# Substitutions in a minibinder against a glyoxylase-family hydrolase

The target is a Zn-dependent hydrolase of the glyoxylase family from Verrucomicrobiota. The site is formed mostly by loops and combines a cluster of histidines and aspartates with several hydrophobic side chains.

Target sequence: MKEPIIYTGGELQTNAYLISGKHGYICIDAPQGITSFLKQKKIEVDSLLLTHGHFDHIWEARLIEKTFHCTVYVHPSDFNLVQNSGGVAYMGIKGAVAPPEEIIALPVLAGGSVHWGCNGVEFILFHIPGHSPGSVAFYVPRMHAVFCGDILFAGSIGRTDLPNGNFSALMEGIKNYLFSLPPQTVVYPGHGPSTTIQKEKETNPFFKEKD

Starting minibinder, 66 residues: MTEKEIMKKMLDVVEEFLDKAKMIGKLTKKQKDEWERLFREIFDSPDGTPEQIEELFKELIEVVRQ

A model of the two together, with the target as the first chain:
């Protein structure tokens, strides 16, 4: 499989990724501006996968759903967050969109993993809560790639001190699931540059021993 | 919902925005901490309102856009 197409947009420079499927593309996250990008590039979206329900990752989820008539997936622990537009419904921000009309549950059990086929692509899903209750990493073995939203970044991890955050759960999920992947696996995060599992195991400050 | 409850939900959005803006290099840690203090002062004030949070957040967005 080819490398993903990368879109970065919005004030927080949020990454979205496009993977070729059996029919059109699988889109991972929906930052501001992505729908216009998709139309300009003539990219058809079959499925939208949300890594988690924070506003910058779901901004255009409804617009993608309606434009392409695609299926929208998120972990059930973030349904409430998605249904409240990631919190922006209270801010009066122009350009905020209504939540998707129909949200389908990602089938990974709490704290677990599962093999999952979508649009001809084989994923392994990891539910790794801590940044949000419903954060999911999407591992694609054939691509040697994991799309992890705001779980793991180059040189950092997701913030856990907001409501419903959990530092211990995030750390355990990264160690047990992401750091167990082949070391050359490319990490495609929700913000910033890509990295690898090996690089983060060796250099990420949150995983360095203190003695 | 009460005004305080609405303001708490607005602060959650503000805090996520500030964290991400710092992470991507649009704000320093010092700038992030200063913005956080300003929003907390509105929230903690007996006279604080959701409209004040909204107005300050619009200013923050403009700073980050530059």
């Amino acid at each position: 499989m080819k490398e993903p197409i990368i879109y970065t947009g919005g004030e927080l420079q949020t990454n979205a990724y496009l993977i070729s499927g059996k029919h059109g593309y699988i889109c991972i996250d929906a930052p501001q501006g992505i729908t216009s990008f998709l139309k300009q590039k003539k990219i058809e979206v079959d499925s939208l996968l949300l890594t988690h329900g924070h506003f910058d990752h779901i901004w255009e989820a409804r617009l993608i759903e309606k434009t392409f008539h695609c299926t929208v997936y998120v972990h059930p622990s973030d349904f409430n967050l998605v249904q409240n537009s990631g919190g922006v419904a209270y801010m009066g921000i122009k350009g905020a969109v209504a939540p998707p009309e129909e949200i389908i549950a990602l089938p990974v059990l709490a704290g677990g993993s599962v093999h999952w086929g979508c649009n001809g692509v084989e994923f392994i899903l990891f539910h790794i809560p801590g940044h949000s209750p419903g954060s999911v990493a999407f591992y694609v073995p054939r691509m040697h790639a994991v799309f992890c939203g705001d779980i793991l970044f180059a040189g950092s991890i997701g913030r856990t001190d907001l409501p419903n955050g959990n530092f211990s759960a995030l750390m355990e999920g990264i160690k047990n699931y992401l750091f167990s992947l082949p070391p050359q696996t490319v990490v495609y995060p929700g913000h910033g540059p890509s990295t690898t599992i090996q690089k983060e195991k060796e250099t990420n400050p949150f995983f360095k021993e203190k003695d | 919902m009460t005004e305080k409850e609405i303001m708490k939900k607005m602060l959650d959005v503000v805090e996520e925005f500030l964290d991400k803006a710092k992470m991507i290099g649009k704000l320093t840690k010092k700038q992030k901490d200063e913005w956080e203090r300003l929003f907390r002062e509105i929230f903690d004030s007996p006279d604080g309102t959701p409209e004040q949070i909204e107005e300050l957040f619009k200013e923050l967005i403009e700073v980050v856009r530059q």

Structures and changes in binding alike are computed predictions, and none has been measured. Each variant is made from, and compared with, the best design so far, called the baseline. Target residues are labelled as such, and all other residues belong to the binder.

Variant 1. M1V+K20Q+I53H+F57M alters the N-terminus and helices 1 and 3. K20 forms salt bridges with target D56 and D150 and lies against target L12 and H191. M1 touches target Y90, I53 grazes target M91, and F57 rests on target M91 and I93. The set pushes predicted binding sharply downward and is discarded. The variant cannot be placed reliably on the target. Loss of the lysine's charge is a plausible cause, though the other substitutions may contribute.

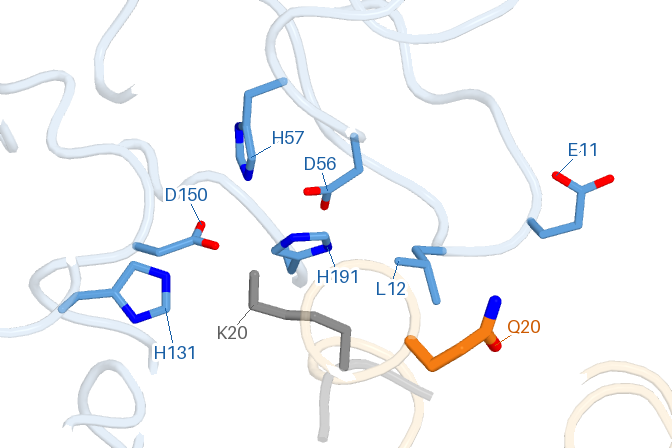
K20Q, with the variant laid onto the earlier design's pose near target D56, D150 and H191, showing the old side chain in gray, the new one in orange and target residues in blue. Throughout, dashed lines are the polar contacts of just the one model drawn; the description keeps to bonds found in a majority of the models.

Variant 2. K9V+M10F+V13M+D19W lies entirely in helix 1. K9 and M10 contact target Y90, with M10 also reaching target M91. V13 sits against target F55, G87 and M91, and D19 against target R159. This binder is predicted to be comparable to the baseline and is not kept. V9 leaves target Y90, F10 retains the methionine's partners, M13 meets target F55 and V88, and W19 spreads across target F153, G158 and R159. Gains and losses may cancel.

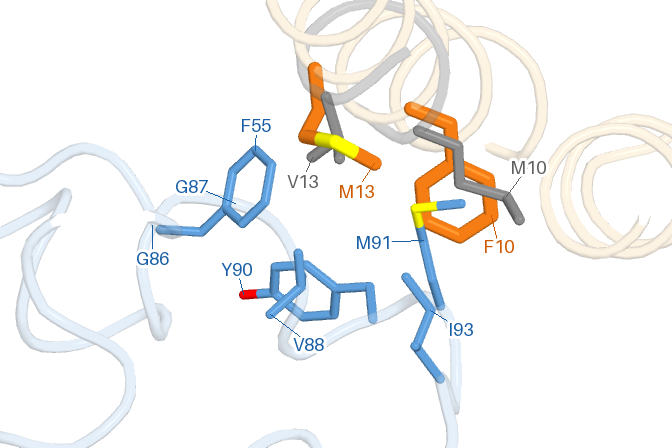
V13M and M10F beside target F55, V88, Y90 and M91.

Variant 3. F17Y+K20Y puts tyrosines in helix 1, where F17 contacts target E11, L12 and F55 and K20 pairs with the target aspartates. Where these substitutions are made, predicted affinity drops steeply, so the starting design stands. No dependable bound arrangement emerges. Tyrosine is neutral and bulky, so it probably cannot stand in for lysine, although the added hydroxyl at position 17 could also interfere.

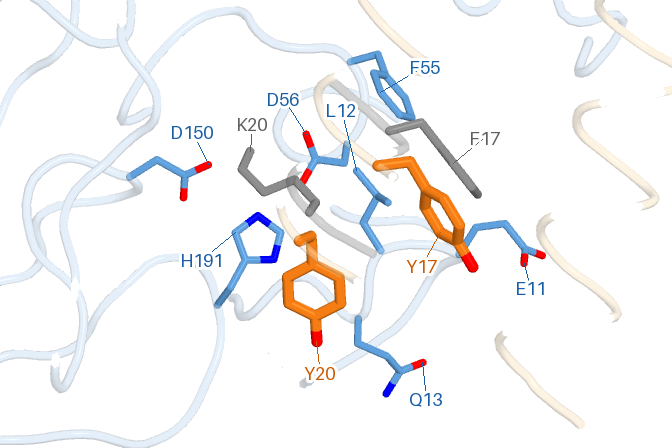
K20Y and F17Y beside target L12, F55, D56 and D150.

Variant 4. D19W alone replaces the aspartate lying against target R159. With it in place, predicted binding rises, and this variant becomes the baseline. W19 covers target F153, G158 and R159. Elsewhere, V64 gains contact with target E11, and K32 no longer sits near the like charge of target R159. The broad indole ring likely suits both the aromatic ring and the flat arginine group on this surface. The result also suggests that the other substitutions in variant 2 together carry a cost.

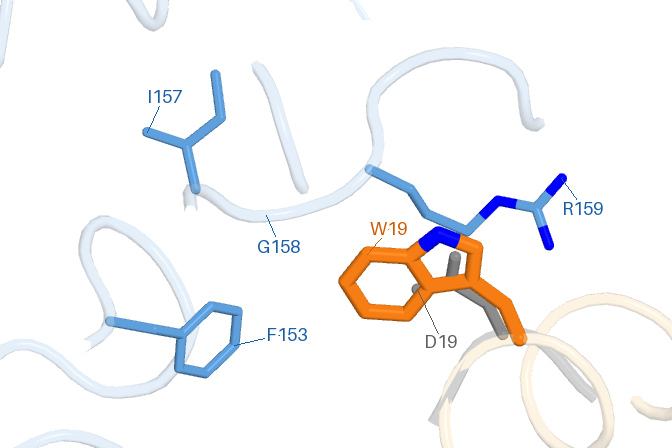
D19W beside target F153, I157, G158 and R159.

Variant 5. D12I+V13F changes neighbours in helix 1. D12 touches target P163, and V13 now nestles among target F55, G87, V88 and M91. The pair seems to diminish predicted affinity and is dropped. I12 still meets only target P163, while F13 gains target I93 and loses target G87. The ring may be too large to sit as valine does, but its effect is not isolated.

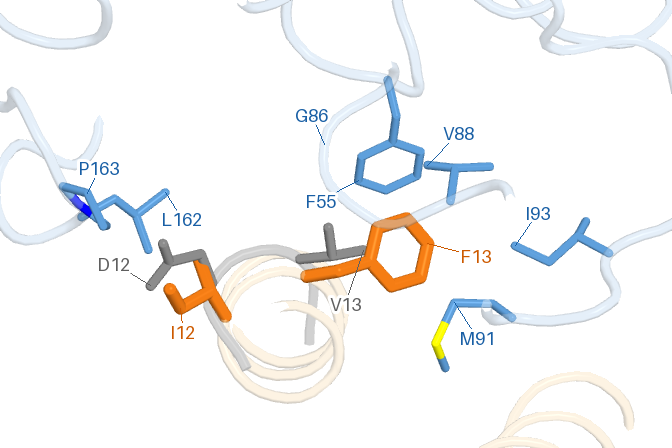
V13F and D12I beside target F55, M91, I93 and P163.

Variant 6. I6V+K20R shortens a residue that just brushes target Y90 and exchanges the lysine that bridges target D56 and D150. The pair drives computed binding far downward and is not retained. V6 remains marginal. R20 keeps the salt bridge to target D150 and hydrogen-bonds to target H191 but loses target D56, and I61 leaves target E11. Positive charge alone appears insufficient, perhaps because lysine's compact tip fits between the aspartates better than arginine's wide one.

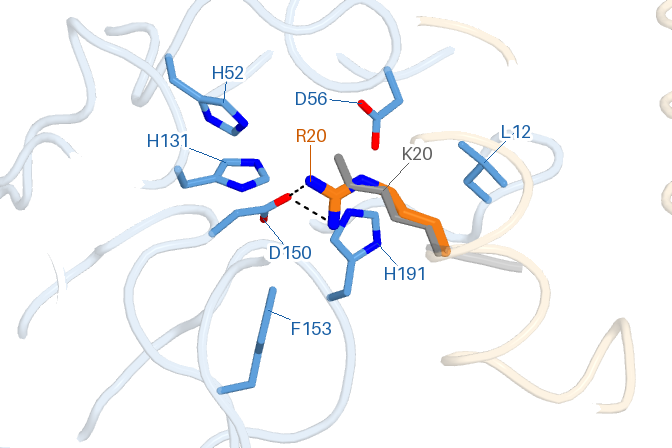
K20R beside target D56, D150 and H191.

Variant 7. M10Q+D12W+E16M+I24V runs along helix 1. M10 contacts target Y90 and M91, D12 target P163, and I24 target L12 and Q13. E16 hydrogen-bonds to target H54 and H131 but lies near the like charges of target D56 and D150. This binder is a stronger predicted hit than the baseline and replaces it. Q10 adds a hydrogen bond to the backbone of target Y90, W12 spans target H54, L81, L162 and P163, and V24 adds target H191. M16 lies against target H54, H131 and L162 without bringing a charge. Relief of repulsion and greater burial are likely contributors, though this variant cannot apportion the credit.

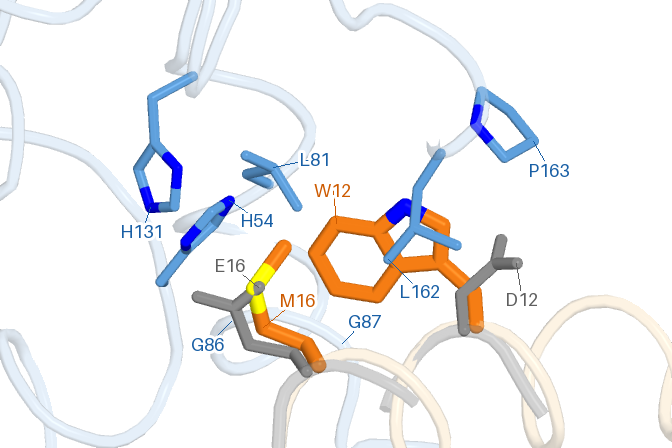
E16M and D12W beside target H54, L81, H131, L162 and P163.

Variant 8. W12Y+V13L+M16E+E54K changes W12 on the target L81 and P163 patch, V13 by target G87 and V88, M16 by the target histidines, and E54 of helix 3 on target M91. Where these are made, modelled affinity slips, and the baseline holds. Y12 hydrogen-bonds to target H54, while L13 and K54 keep their predecessors' partners. E16 also bonds to target H54 but returns a negative charge to the vicinity of target D56 and D150, which probably explains part of the loss.

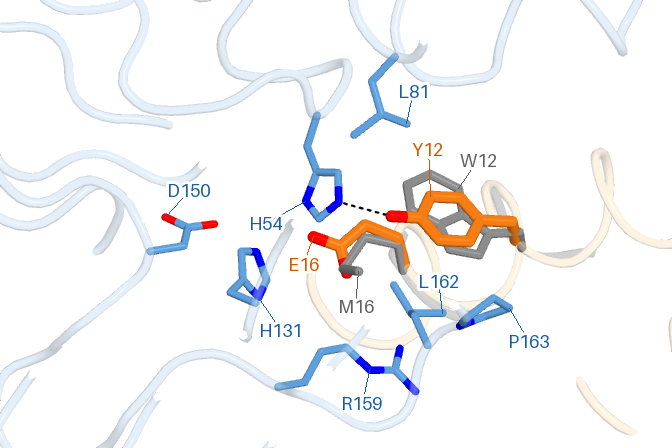
M16E and W12Y beside target H54, L81, D150 and P163.

Variant 9. K20Q+V64M replaces the lysine, here bonded to target D56, D150 and H57, and a helix 3 valine touching target E11. With both in place, predicted binding falls a long way, and neither is kept. Q20 hydrogen-bonds to target H191 but forms no salt bridge, M64 only skims target E11, and E15 loses its bonds to target R159. A neutral hydrogen bond is apparently a poor exchange for charge pairing in this acidic spot.

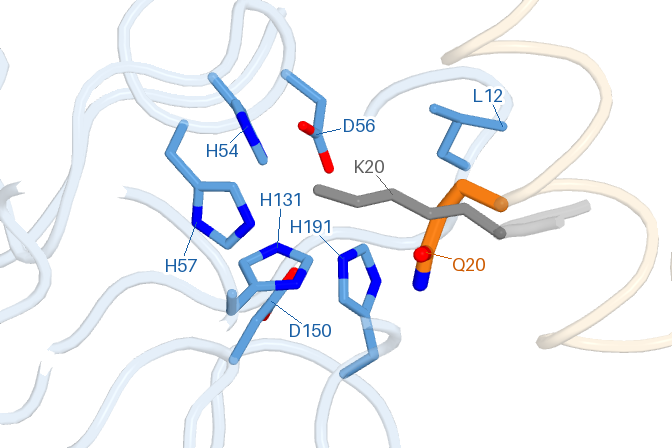
K20Q beside target D56, H57, D150 and H191.

Variant 10. Q10H+V13A alters the glutamine bonded to the backbone of target Y90 and the valine among target F55, G87, V88 and M91. The pair seems to diminish expected affinity greatly and is set aside. Each new residue contacts only target M91. M1 also leaves target Y90, and W12 leaves target H54 and L81, suggesting that the early part of helix 1 loosens without this support.

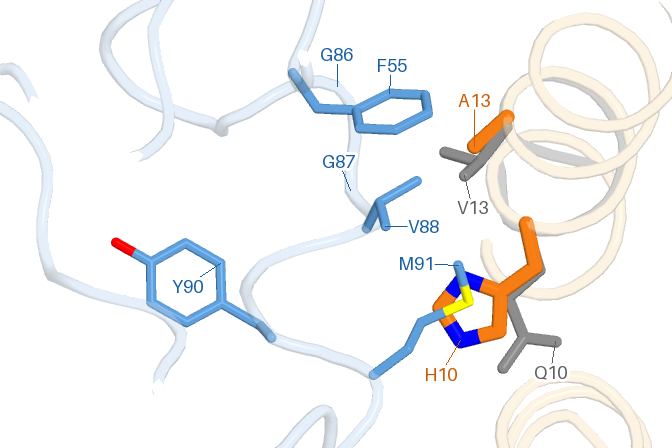
V13A and Q10H beside target F55, G87, V88, Y90 and M91.

Variant 11. M23L+K32E changes a helix 1 methionine lying on target F153 and H191 and a helix 2 lysine with no lasting target contact. The pair pushes predicted binding upward, and both substitutions enter the baseline. L23 has the same partners and E32 has none, so the contacts do not explain the gain. Leucine's lower flexibility or a longer-range charge effect could be responsible.

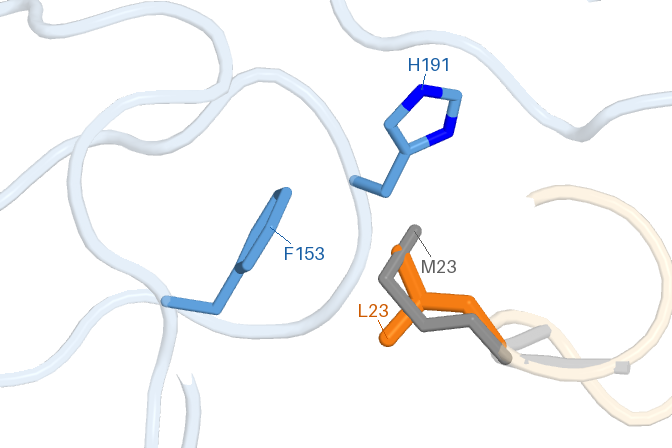
M23L beside target F153 and H191.

Variant 12. V13L+E15A enlarges the valine against target G87, V88 and M91 and trims E15, which touches target L162 and has a backbone hydrogen bond with target R159. This binder is a much weaker predicted hit than the baseline and is rejected. L13 adds target F55, while A15 keeps the backbone bond but loses target L162. These modest changes do not readily account for so large a drop, though leucine may crowd the interface.

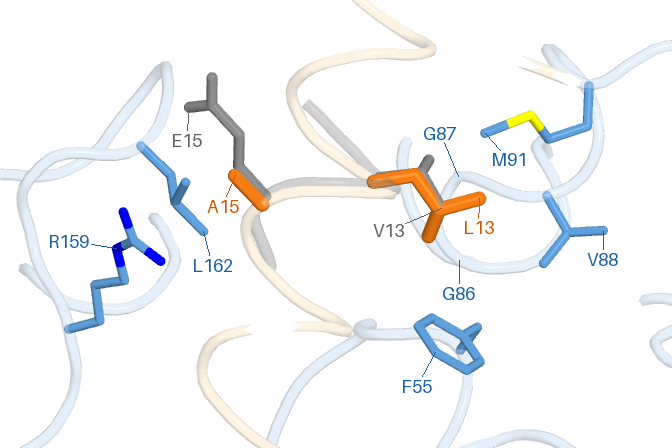
V13L and E15A beside target F55, V88, M91, R159 and L162.

Variant 13. K20Q+L23S+K26G+E32H changes the lysine paired with target D56 and D150, the leucine on target F153 and H191, a loop lysine on target Q13, and the non-contacting E32. Where these are made, computed affinity plunges, and the baseline is unchanged. The binder's position on the target becomes uncertain. The result fits the earlier K20Q variants, although a small polar serine and a more flexible loop may add to the loss.

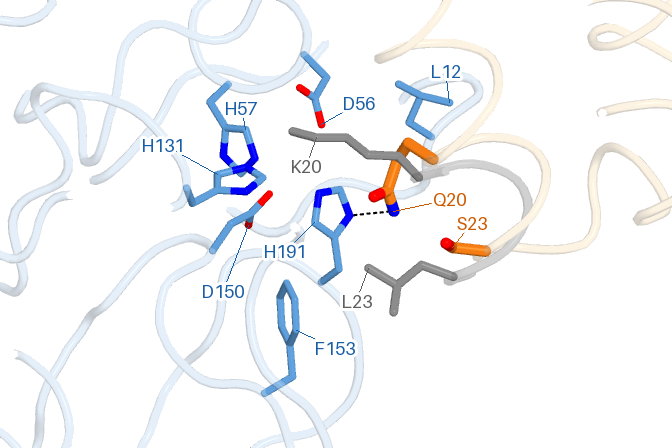
K20Q and L23S beside target D56, D150, F153 and H191.

Variant 14. M16E alone restores the starting glutamate where methionine contacts target H54, H131 and L162. With it in place, predicted binding falls, so M16 stays. E16 hydrogen-bonds to target H54 and H131 but sits near target D150. W12 loses target H54 and L162, and V13 loses target V88. This isolates a preference for methionine over glutamate, probably because the hydrogen bonds do not repay the cost of burying one acid near another.

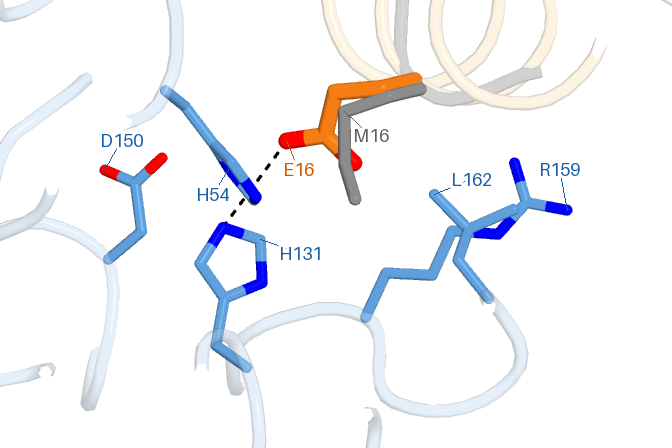
M16E beside target H54, H131, D150 and L162.

Variant 15. W12D+V13L replaces the tryptophan spanning target H54, L81, L162 and P163 and the valine against target G87, V88 and M91. The pair seems to diminish modelled affinity and is not adopted. D12 touches only target P163 and lacks the tryptophan's hydrogen bond to that residue's backbone. L13 trades target V88 for target F55. Reduced burial at position 12 is a reasonable explanation, but V13L also appears in other variants with weaker predicted binding.

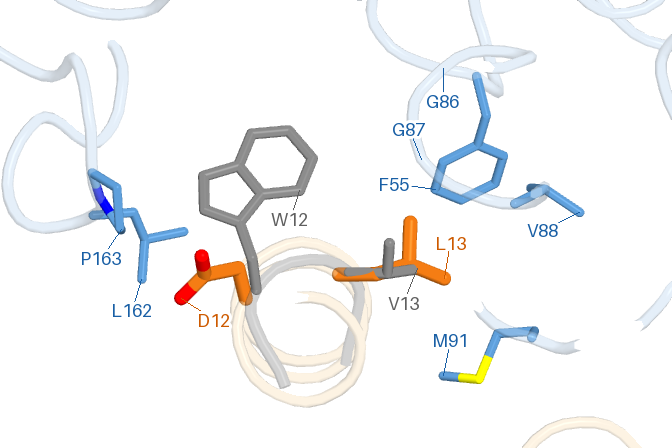
V13L and W12D beside target F55, V88, L162 and P163.

Variant 16. K9L+K20R+E32D+R65A involves all three helices. K9 lies on target Y90, K20 bridges target D56 and D150, E32 has no stable partner, and R65 forms a salt bridge with target E11. The set sends predicted binding steeply downward and is discarded. L9 keeps target Y90, D32 stays free, and A65 loses the salt bridge. R20 pairs with both aspartates and hydrogen-bonds to the surrounding target histidines, yet E15, M16 and K26 lose target L162, H131 and Q13, respectively. Accommodating arginine may displace the helix, and R65A may carry its own cost.

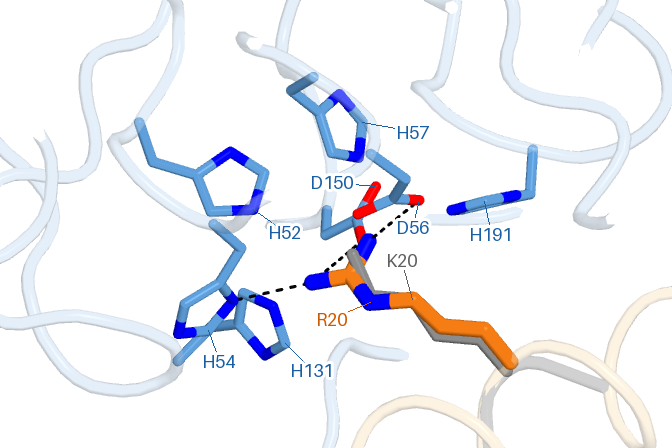
K20R beside target H52, H54, D56, H57, H131, D150 and H191.

Variant 17. E54K reverses the charge of a helix 3 residue resting on target M91 and G92. The resulting binder is a comparable hit to the baseline in the prediction, and E54 is retained. K54 has the same uncharged partners, so charge seems to matter little here. This substitution is therefore an unlikely cause of the loss in variant 8.

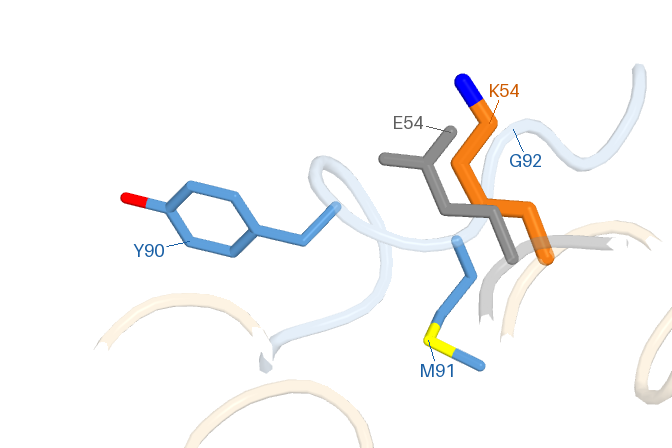
E54K beside target Y90, M91 and G92.

Variant 18. E15A+P50A changes the glutamate by target R159 and L162 and a helix 3 proline that makes no persistent target contact. Where both are made, predicted affinity is preserved, and the baseline remains. A15 keeps the backbone hydrogen bond and the contact with target L162, and A50 stays clear of the target. The glutamate side chain appears dispensable, which points to V13L, alone or in combination, as the likelier liability in variant 12.

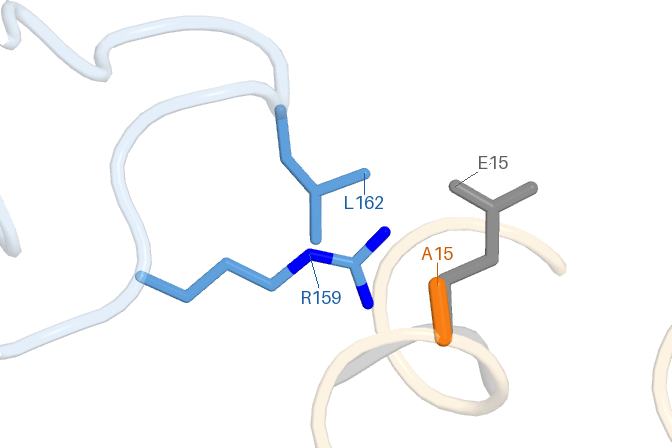
E15A beside target R159 and L162.

The best design is variant 11, which carries M10Q+D12W+E16M+D19W+M23L+I24V+K32E relative to the start. Its predicted binding is far better than that of the starting design, and its interface is modelled with confidence.

Final sequence: MTEKEIMKKQLWVVEMFLWKAKLVGKLTKKQEDEWERLFREIFDSPDGTPEQIEELFKELIEVVRQ

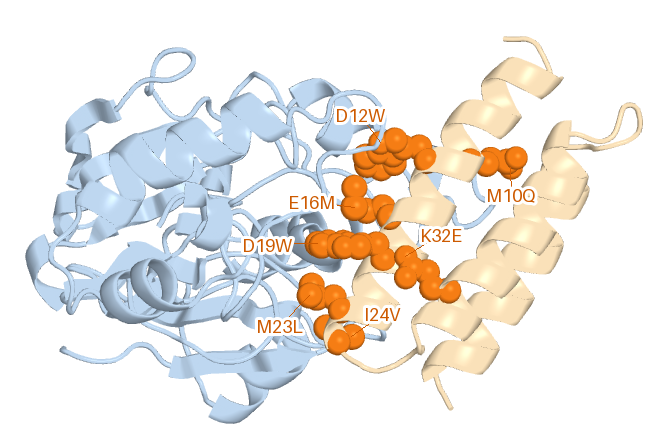
The whole final complex, with the target in pale blue, the binder in pale orange and the side chains that differ from the start as orange spheres.

The predictions favor an interface carried by helix 1, with lysine at position 20 paired to target D56 and D150. Every variant bearing glutamine, tyrosine or arginine there fares far worse, although each also contains other substitutions. Nearby, they favor an uncharged methionine at position 16 against the target histidines and a tryptophan at position 19 over target F153, G158 and R159. Both preferences are supported by single substitutions.

Evidence from combined substitutions favors a large aromatic at position 12 on the target L81, L162 and P163 patch, a compact valine at 13, a glutamine at 10 that reaches the backbone of target Y90, and aliphatic residues at 23 and 24 near target H191. Helix 3 adds contacts through F57 on target M91 and I93, and through V64 and R65 on target E11, while positions 15 and 54 appear tolerant. The predictions argue against replacing K20, placing an acid at 16, or making position 13 larger or smaller. Extra hydrogen bonds to the target histidines are not in themselves a sign of better predicted binding.